User: A methionine sits on one strand of this target, among threonines and near two glutamates. The protein is the Activator of Hsp90 ATPase homologue 1/2-like C-terminal domain-containing protein from Mucilaginibacter, possibly just one domain of it.

The target sequence is MKTTTTTDFTTTIMVDRTVREAFDAISDVSGWWAKDFKGRAKILNDVFTVTFGQTFVDFKIAEVVPGEKVVWLVTDCNLHWLKDHKEWKNTSVVWEIAPVGSATEITMTHVGLAPACECYDDCNVGWTRHINGSLYKLLSEGVGQPQ

The starting 70-residue minibinder is DAEERRLMRILQNLQGVRGITEEDIRALVGRMHDRARRRRGEDPDSEAARRRFRRLLRLALAFYRRHLRQ

A model of the two together, with the target as the first chain:
Amino acid sequence: MKTTTTTDFTTTIMVDRTVREAFDAISDVSGWWAKDFKGRAKILNDVFTVTFGQTFVDFKIAEVVPGEKVVWLVTDCNLHWLKDHKEWKNTSVVWEIAPVGSATEITMTHVGLAPACECYDDCNVGWTRHINGSLYKLLSEGVGQPQ
Amino acid sequence: DAEERRLMRILQNLQGVRGITEEDIRALVGRMHDRARRRRGEDPDSEAARRRFRRLLRLALAFYRRHLRQ
Repeated sequence: MKTTTTTDFTTTIMVDRTVREAFDAISDVSGWWAKDFKGRAKILNDVFTVTFGQTFVDFKIAEVVPGEKVVWLVTDCNLHWLKDHKEWKNTSVVWEIAPVGSATEITMTHVGLAPACECYDDCNVGWTRHINGSLYKLLSEGVGQPQ
Repeated sequence: DAEERRLMRILQNLQGVRGITEEDIRALVGRMHDRARRRRGEDPDSEAARRRFRRLLRLALAFYRRHLRQ
């Protein structure tokens, strides 16, 4: 398991939804990220896989603090276009959720995804598109734009 | 300062949100600071960390009083 650094990818969105709705939307992975989603992403030790053509990423829910935090551990992957097809393995996608007045703050940090990573520019674009765009639209408008 | 720019973007996104209290702002800055401190591997009691937190908090409370307080 990799440790976080000051340069790890991170992004924050604010949504006019409850903490419960935010948590449910994040777990609804096919609603905002990957149309090809297998498994379950709700409770501790759930496993799921997202697939984009030749690329797959396997996850395990490694931590859940109800209403506050969910951690997706990358257990395996095939980032087929990279020299290191396993570059995401043992990295973690950390979700932190908190209320702010009537709104909810969602922050994601991808621990181990730093600018030195081969994929960083591609993955920065992908996460930004899917979180700041798709997940935000799913929560604000009811319809995401998964790939 | 990247952390200050991130804070300002978050605060700007809160305009129009109802029911924001000063305690909410303190908690938000605290969460942001703790995440950034952990990414740096920094001792929570370091003088630099405390100075950075106080600076961020001052900026956020000023924004809150001017733009978010109802």

How do they meet?

Model: The binder's helix 1 rests on that methionine, M14, its following loop meets the target's S102 and A103, and its helix 2 runs past the target's E96 and E105. All structures and binding effects here come from computational prediction, not measurement. Each mutant is compared with the baseline, the best design up to that point.

User: What happens with I20H and R40P?

Model: The pair is a large predicted loss. In the baseline, loop residue I20 only grazes the target's V100 and G101, while R40 in helix 2 rests on the target's T6. The mutant has no reliable placement. Proline could disrupt the helix, but the two effects cannot be separated.

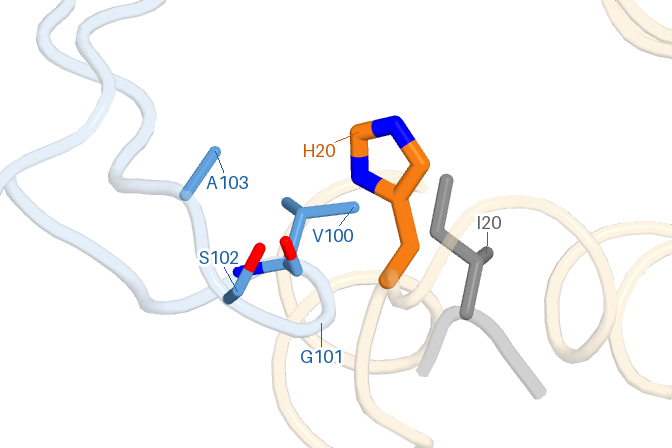
I20H, overlaid on the baseline pose near target V100 and G101, with the old side chain gray, the new one orange and target residues blue. Dashes in these pictures mark polar contacts in a single prediction; the text goes by what most predictions agree on, which may be fewer bonds.

User: And N13I with L14D, in helix 1?

Model: Predicted binding is weaker. Binder N13 and L14 both lie against target M14, and L14 also touches target V100. No dependable pose emerges for the mutant. Aspartate would be costly to bury against these nonpolar side chains, though N13I may contribute too.

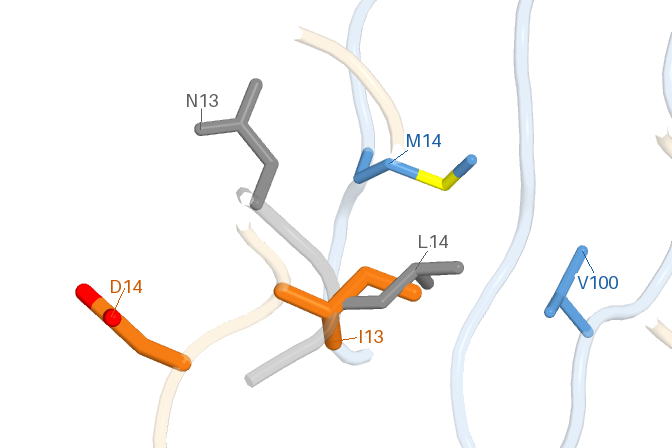
N13I and L14D, overlaid on the baseline pose beside target M14 and V100.

User: What about R18D and I20R in the loop?

Model: This mutant is a much poorer predicted binder. R18 hydrogen-bonds to target S102 through its backbone, and I20 hardly reaches the target. Neither contact obviously requires the original side chain, and the mutant's position is uncertain, so the contacts leave this result unexplained.

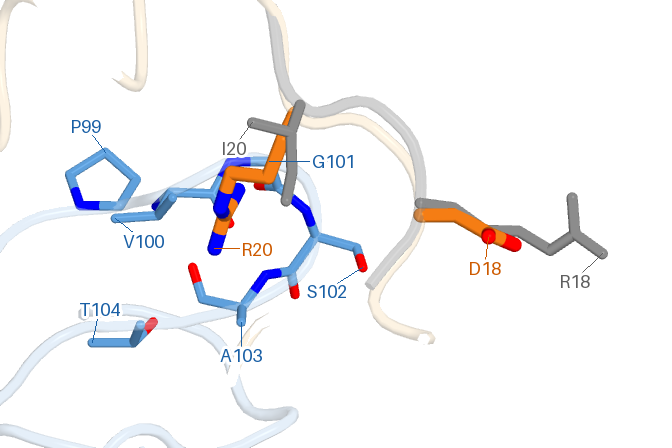
R18D and I20R, overlaid on the baseline pose along target P99 to T104.

User: How do R6L and R31M fare?

Model: They are predicted to destabilize the complex greatly, and no trustworthy pose results. R6 in helix 1 just brushes target T10 and T11. R31 in helix 2 lies against target A98 and forms a salt bridge with target E105. Methionine keeps a long side chain but lacks the charge for that bridge, a plausible part of the loss.

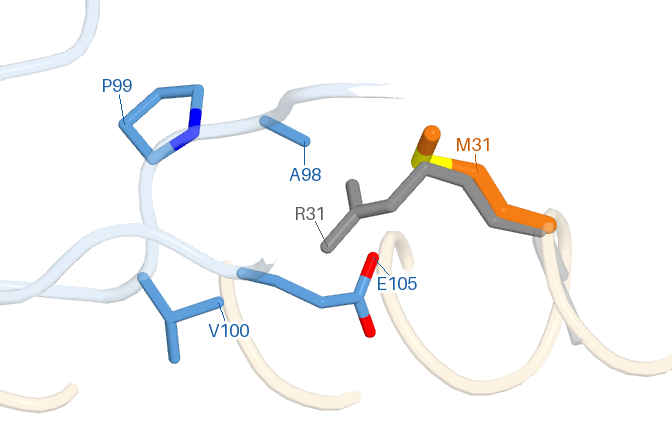
R31M, overlaid on the baseline pose near target A98 and E105.

User: What does D24W do by itself?

Model: It is predicted to be deleterious. D24 in helix 2 accepts a hydrogen bond from the backbone of target G101. Tryptophan is much bulkier and cannot serve as that acceptor, which may be why the mutant cannot be placed with confidence.

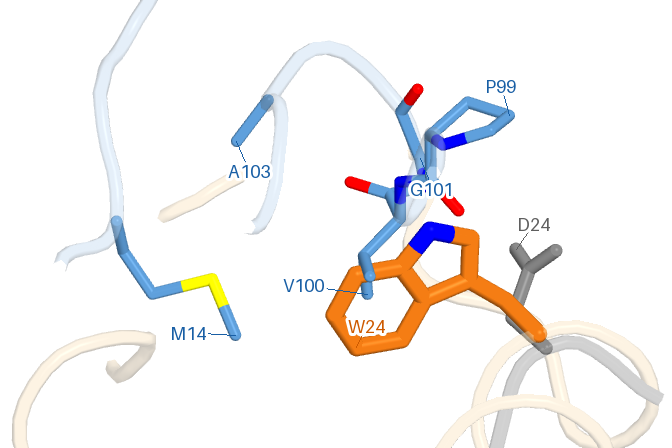
D24W, overlaid on the baseline pose near target V100 and G101.

User: And I10F together with L14D?

Model: Predicted binding is far weaker, with no convincing pose. In helix 1, I10 sits against target T12 and L14 against target M14 and V100. Both mutants carrying L14D lose ground, which suggests that charge is unwelcome there, but neither tests it alone.

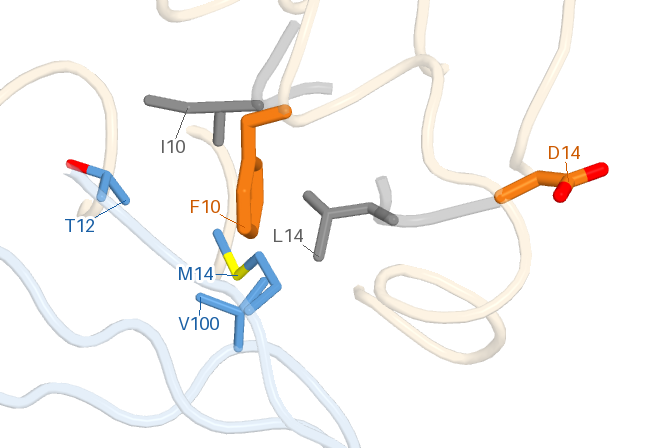
I10F and L14D, overlaid on the baseline pose beside target T12, M14 and V100.

User: What comes of L28Q and R40Y, in helix 2?

Model: A large predicted loss follows. L28 ordinarily covers target V100 and R40 touches target T6, but the mutant's contacts are unresolved. A polar glutamine may suit valine less well than leucine does, although the tyrosine could also be responsible.

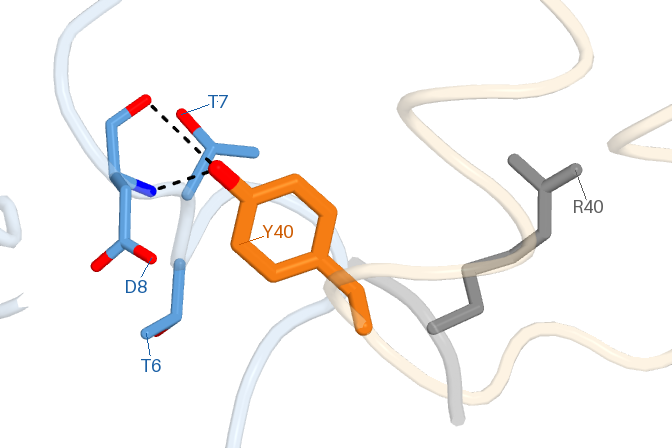
R40Y with target T6, T7 and D8.

User: What about N13Q alone?

Model: It makes a much better predicted binder. Binder N13 simply rests against target M14, whereas Q13 keeps that contact and adds a hydrogen bond to the M14 backbone. The extra methylene probably lets the amide reach the strand. This mutant becomes the baseline.

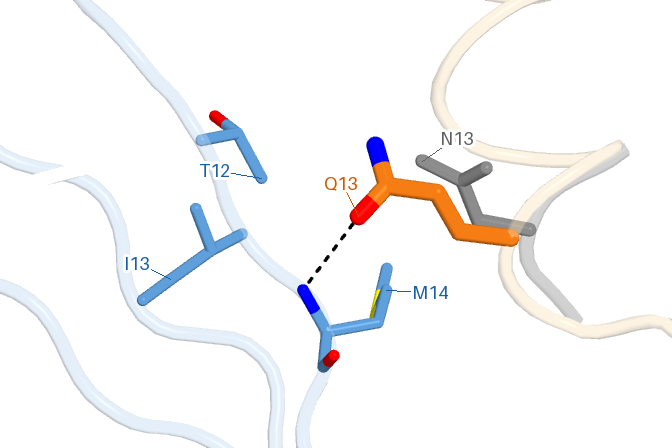
N13Q with target T12, I13 and M14.

User: How does that baseline respond to R31W and R40L?

Model: The pair is predicted to be strongly deleterious. Binder R31 still touches target A98 and pairs with target E105, while R40 now rests on target T5. The mutant has no credible placement. Tryptophan offers nonpolar surface but cannot replace the charge pairing, which may matter more.

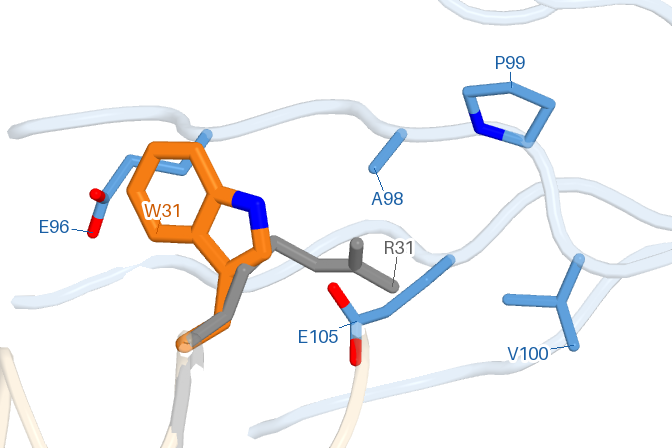
R31W, overlaid on the baseline pose near target A98 and E105.

User: And R31Y with R40I?

Model: Predicted binding is again far weaker. The same contacts with target A98, E105 and T5 are at stake, and the pose is unreliable. Tyrosine could hydrogen-bond to a glutamate, but it cannot form a salt bridge. Both substitutions remove a positive charge, so the blame remains uncertain.

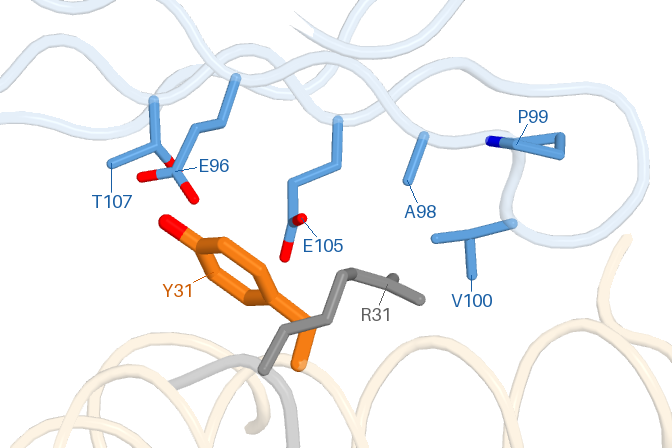
R31Y, overlaid on the baseline pose near target E96, A98 and E105.

User: What happens with Q13K and R31E?

Model: They are predicted to destabilize the complex severely, leaving no dependable pose. Lysine replaces the amide that bonds to the backbone of target M14, and glutamate would face target E105 with a like charge. Every replacement of binder R31 accompanies a large predicted loss, though always alongside another substitution.

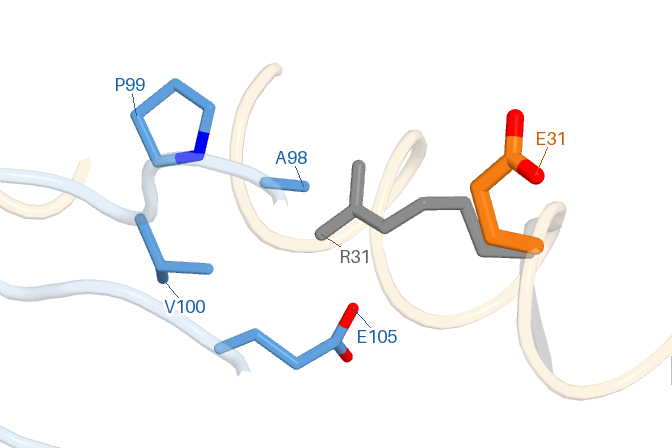
R31E, overlaid on the baseline pose near target A98 and E105.

User: What about L28F and R39Q, in helix 2?

Model: Together they are a predicted gain. Where L28 touches target V100, the larger F28 ring lies against target M14 and E105. Where R39 rests on target T10, Q39 meets target T7 and hydrogen-bonds to the backbone of target D8.

Elsewhere, binder Q13, V17 and D24 gain contacts with target Y136, D16 and V100, respectively. Binder V17 leaves target S102, R18 loses its backbone-to-backbone bond to that serine, and R38 loses its salt bridge with target E96. Neither substitution can take sole credit, and both enter the baseline.

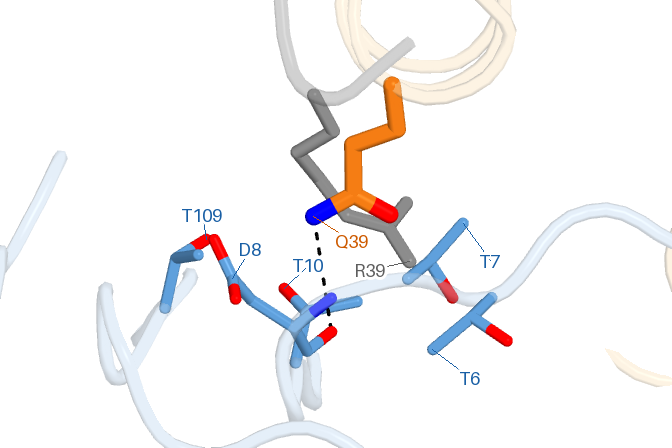
R39Q with target T7, D8 and T10.

User: What does F28N then do?

Model: This mutant is a far poorer predicted binder. Binder N28 hydrogen-bonds to target E105 but gives up the ring's packing against target M14 and E105. Nonpolar coverage seems to be worth more here than a polar bond, which also fits the earlier L28Q result.

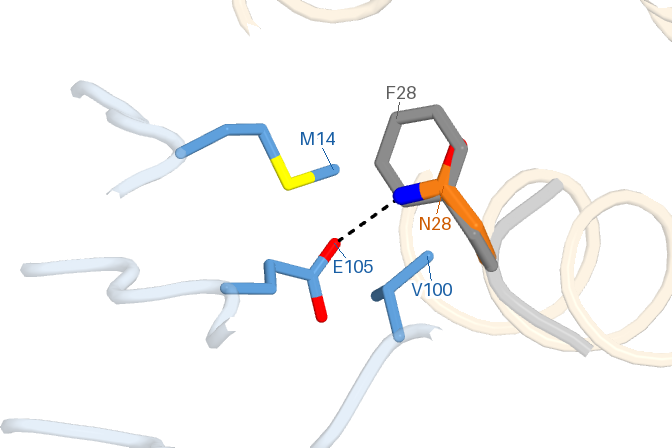
F28N with target M14, V100 and E105.

User: And Q13M with R35M?

Model: The result is a large predicted loss. Binder Q13 bonds to the backbone of target M14 and touches target M14 and Y136. R35 in helix 2 bridges target E96 and E105 while lying against target T107. Methionines could supply packing but not those polar interactions, and the mutant's placement is uncertain.

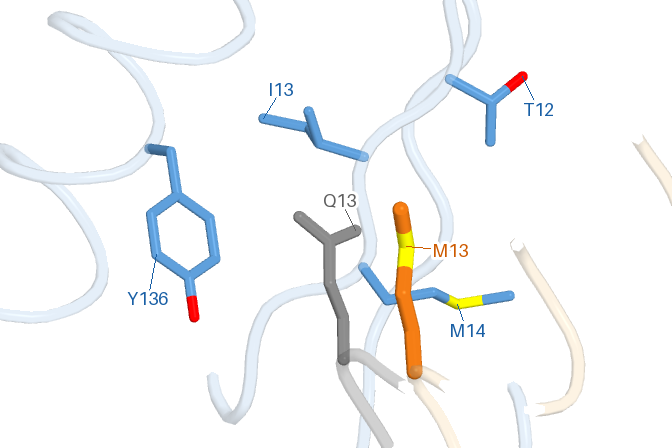
Q13M with target T12, I13, M14 and Y136.

User: How do Q13N and D24E fare?

Model: They are predicted to be highly deleterious, with no reliable pose. Each keeps its functional group but changes its reach by one methylene. Binder Q13 bonds to the backbone of target M14, and D24 to that of target G101, so length may matter at both. Only at position 13 is that length difference tested alone, by N13Q.

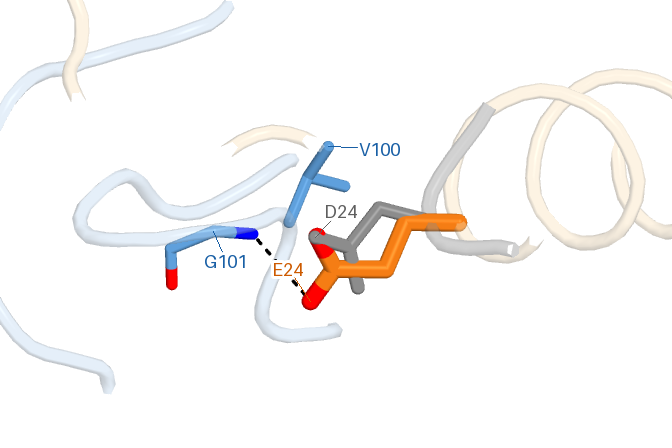
D24E with target V100 and G101.

User: What comes of I10T and R35W?

Model: Predicted binding is much weaker. Binder T10 touches target T12 and M14, just as I10 does. Binder W35 rests on target T10 and hydrogen-bonds to target T109, giving up the arginine's salt bridges with E96 and E105 and its contact with T107. The lost charge pairing is a likely cause, though threonine's smaller nonpolar surface may also count.

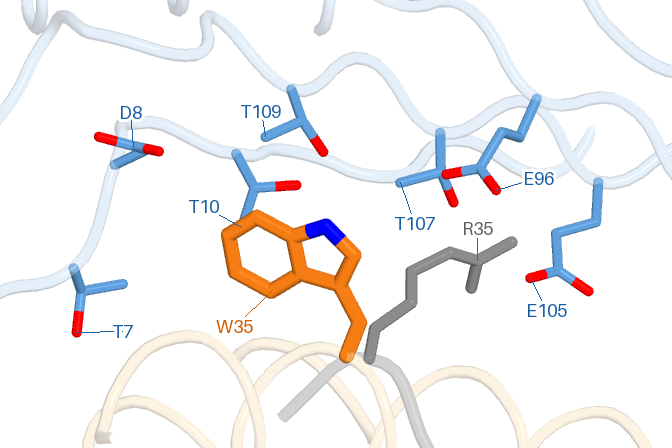
R35W with target T10, E96, E105, T107 and T109.

User: What about Q13F and Q39H?

Model: This pair is predicted to destabilize the complex substantially. Binder F13 lies against target M14 and V15, without the backbone bond or the Y136 contact. H39 still touches target T7 but makes no bond to D8. Binder V17 and R18 recover their former contacts with target S102, while I10 leaves target T12 and R35 loses its bridge to target E96. Packing apparently fails to make up for the missing polar interactions.

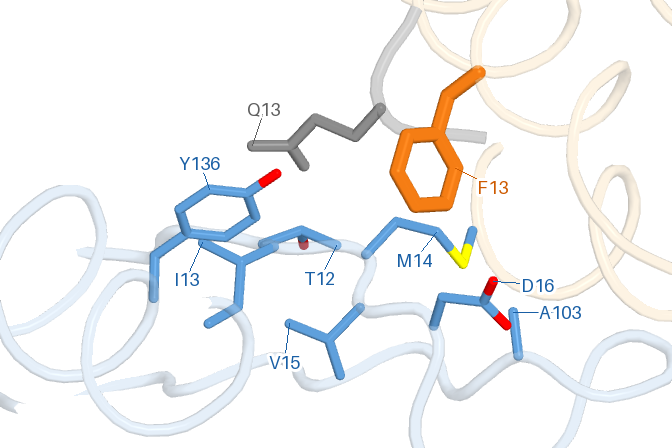
Q13F with target M14, V15 and Y136.

User: And L14Y with R18Q?

Model: The mutant is a poorer predicted binder. Binder Y14 keeps leucine's contacts with target M14 and V100 and adds a hydrogen bond to target E105. Q18 retains the backbone bond to target S102 and adds a backbone-to-backbone one.

Binder Q13 also gains a bond to the backbone of target T12, I20 meets target V100, and R38 bridges to target E96. However, binder I10, Q13 and V17 lose their respective contacts with target M14, Y136 and D16. That lost packing may outweigh the new bonds, but the contacts do not settle it.

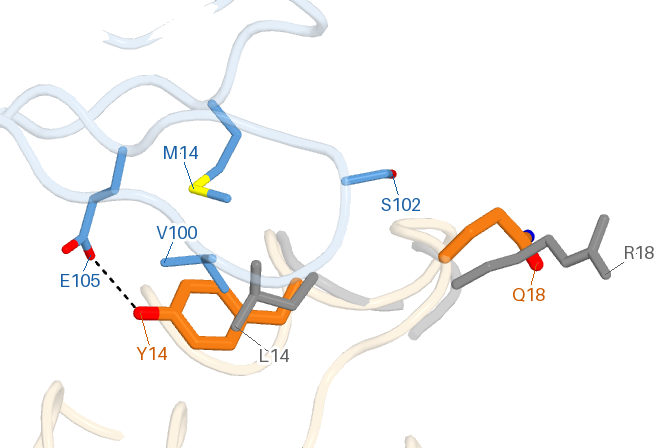
L14Y and R18Q near target M14, V100, S102 and E105, with the baseline binder overlaid on the mutant's pose.

User: What does D24Y do?

Model: It is a predicted loss. Binder D24 touches target V100 and bonds to the G101 backbone, whereas Y24 packs against and hydrogen-bonds to target N124 and T128, with the binder in a different pose. As with tryptophan, a large ring seems ill suited to the aspartate's original place.

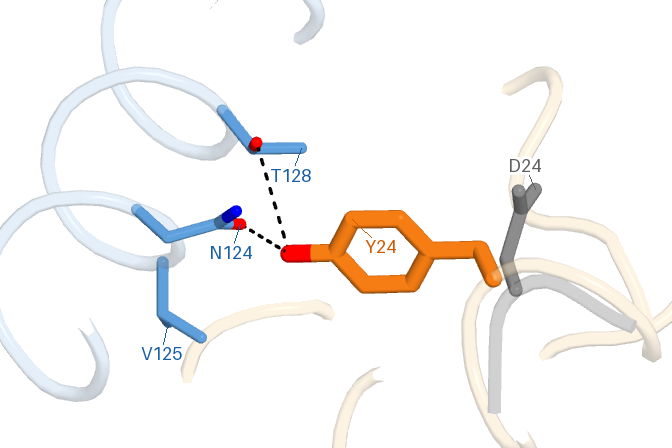
D24Y near target N124, V125 and T128, with the baseline binder overlaid on the mutant's pose.

User: Which design is best overall?

Model: The one carrying N13Q, L28F and R39Q. It is a far better predicted binder than the starting design, and its interface is modelled with confidence.

Its sequence is DAEERRLMRILQQLQGVRGITEEDIRAFVGRMHDRARRQRGEDPDSEAARRRFRRLLRLALAFYRRHLRQ

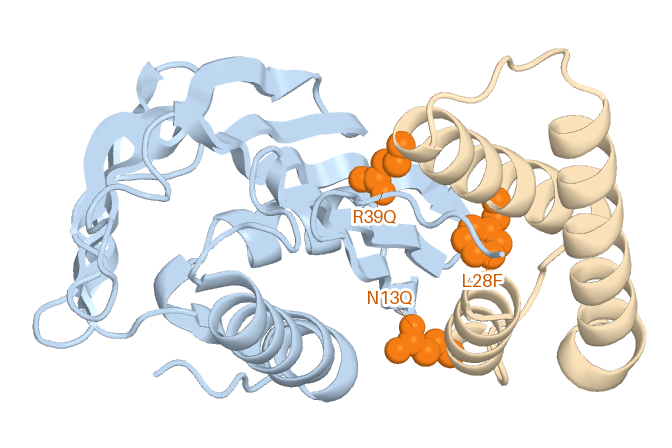
The final complex, with the target pale blue, the binder pale orange and the side chains that differ from the start as orange spheres.

User: So what does this target want from a binder?

Model: The predictions favor nonpolar coverage of target M14 and its neighbors, supplied by binder I10, L14 and F28. Around that patch, they favor polar side chains of the right length to reach the target's backbone: Q13 for M14, D24 for G101 and, less certainly, Q39 for D8. They also favor arginines at binder positions 31 and 35, facing the target's E105 and E96. The binder's loop adds packing through V17 and a backbone bond from R18 to target S102.

The clearest evidence, from single substitutions, supports glutamine over asparagine at binder position 13, phenylalanine over asparagine at 28, and aspartate over large aromatics at 24. Paired substitutions argue more tentatively against placing charge at 14 or removing it at 31 and 35. The predictions also discourage trading nonpolar packing for a new hydrogen bond.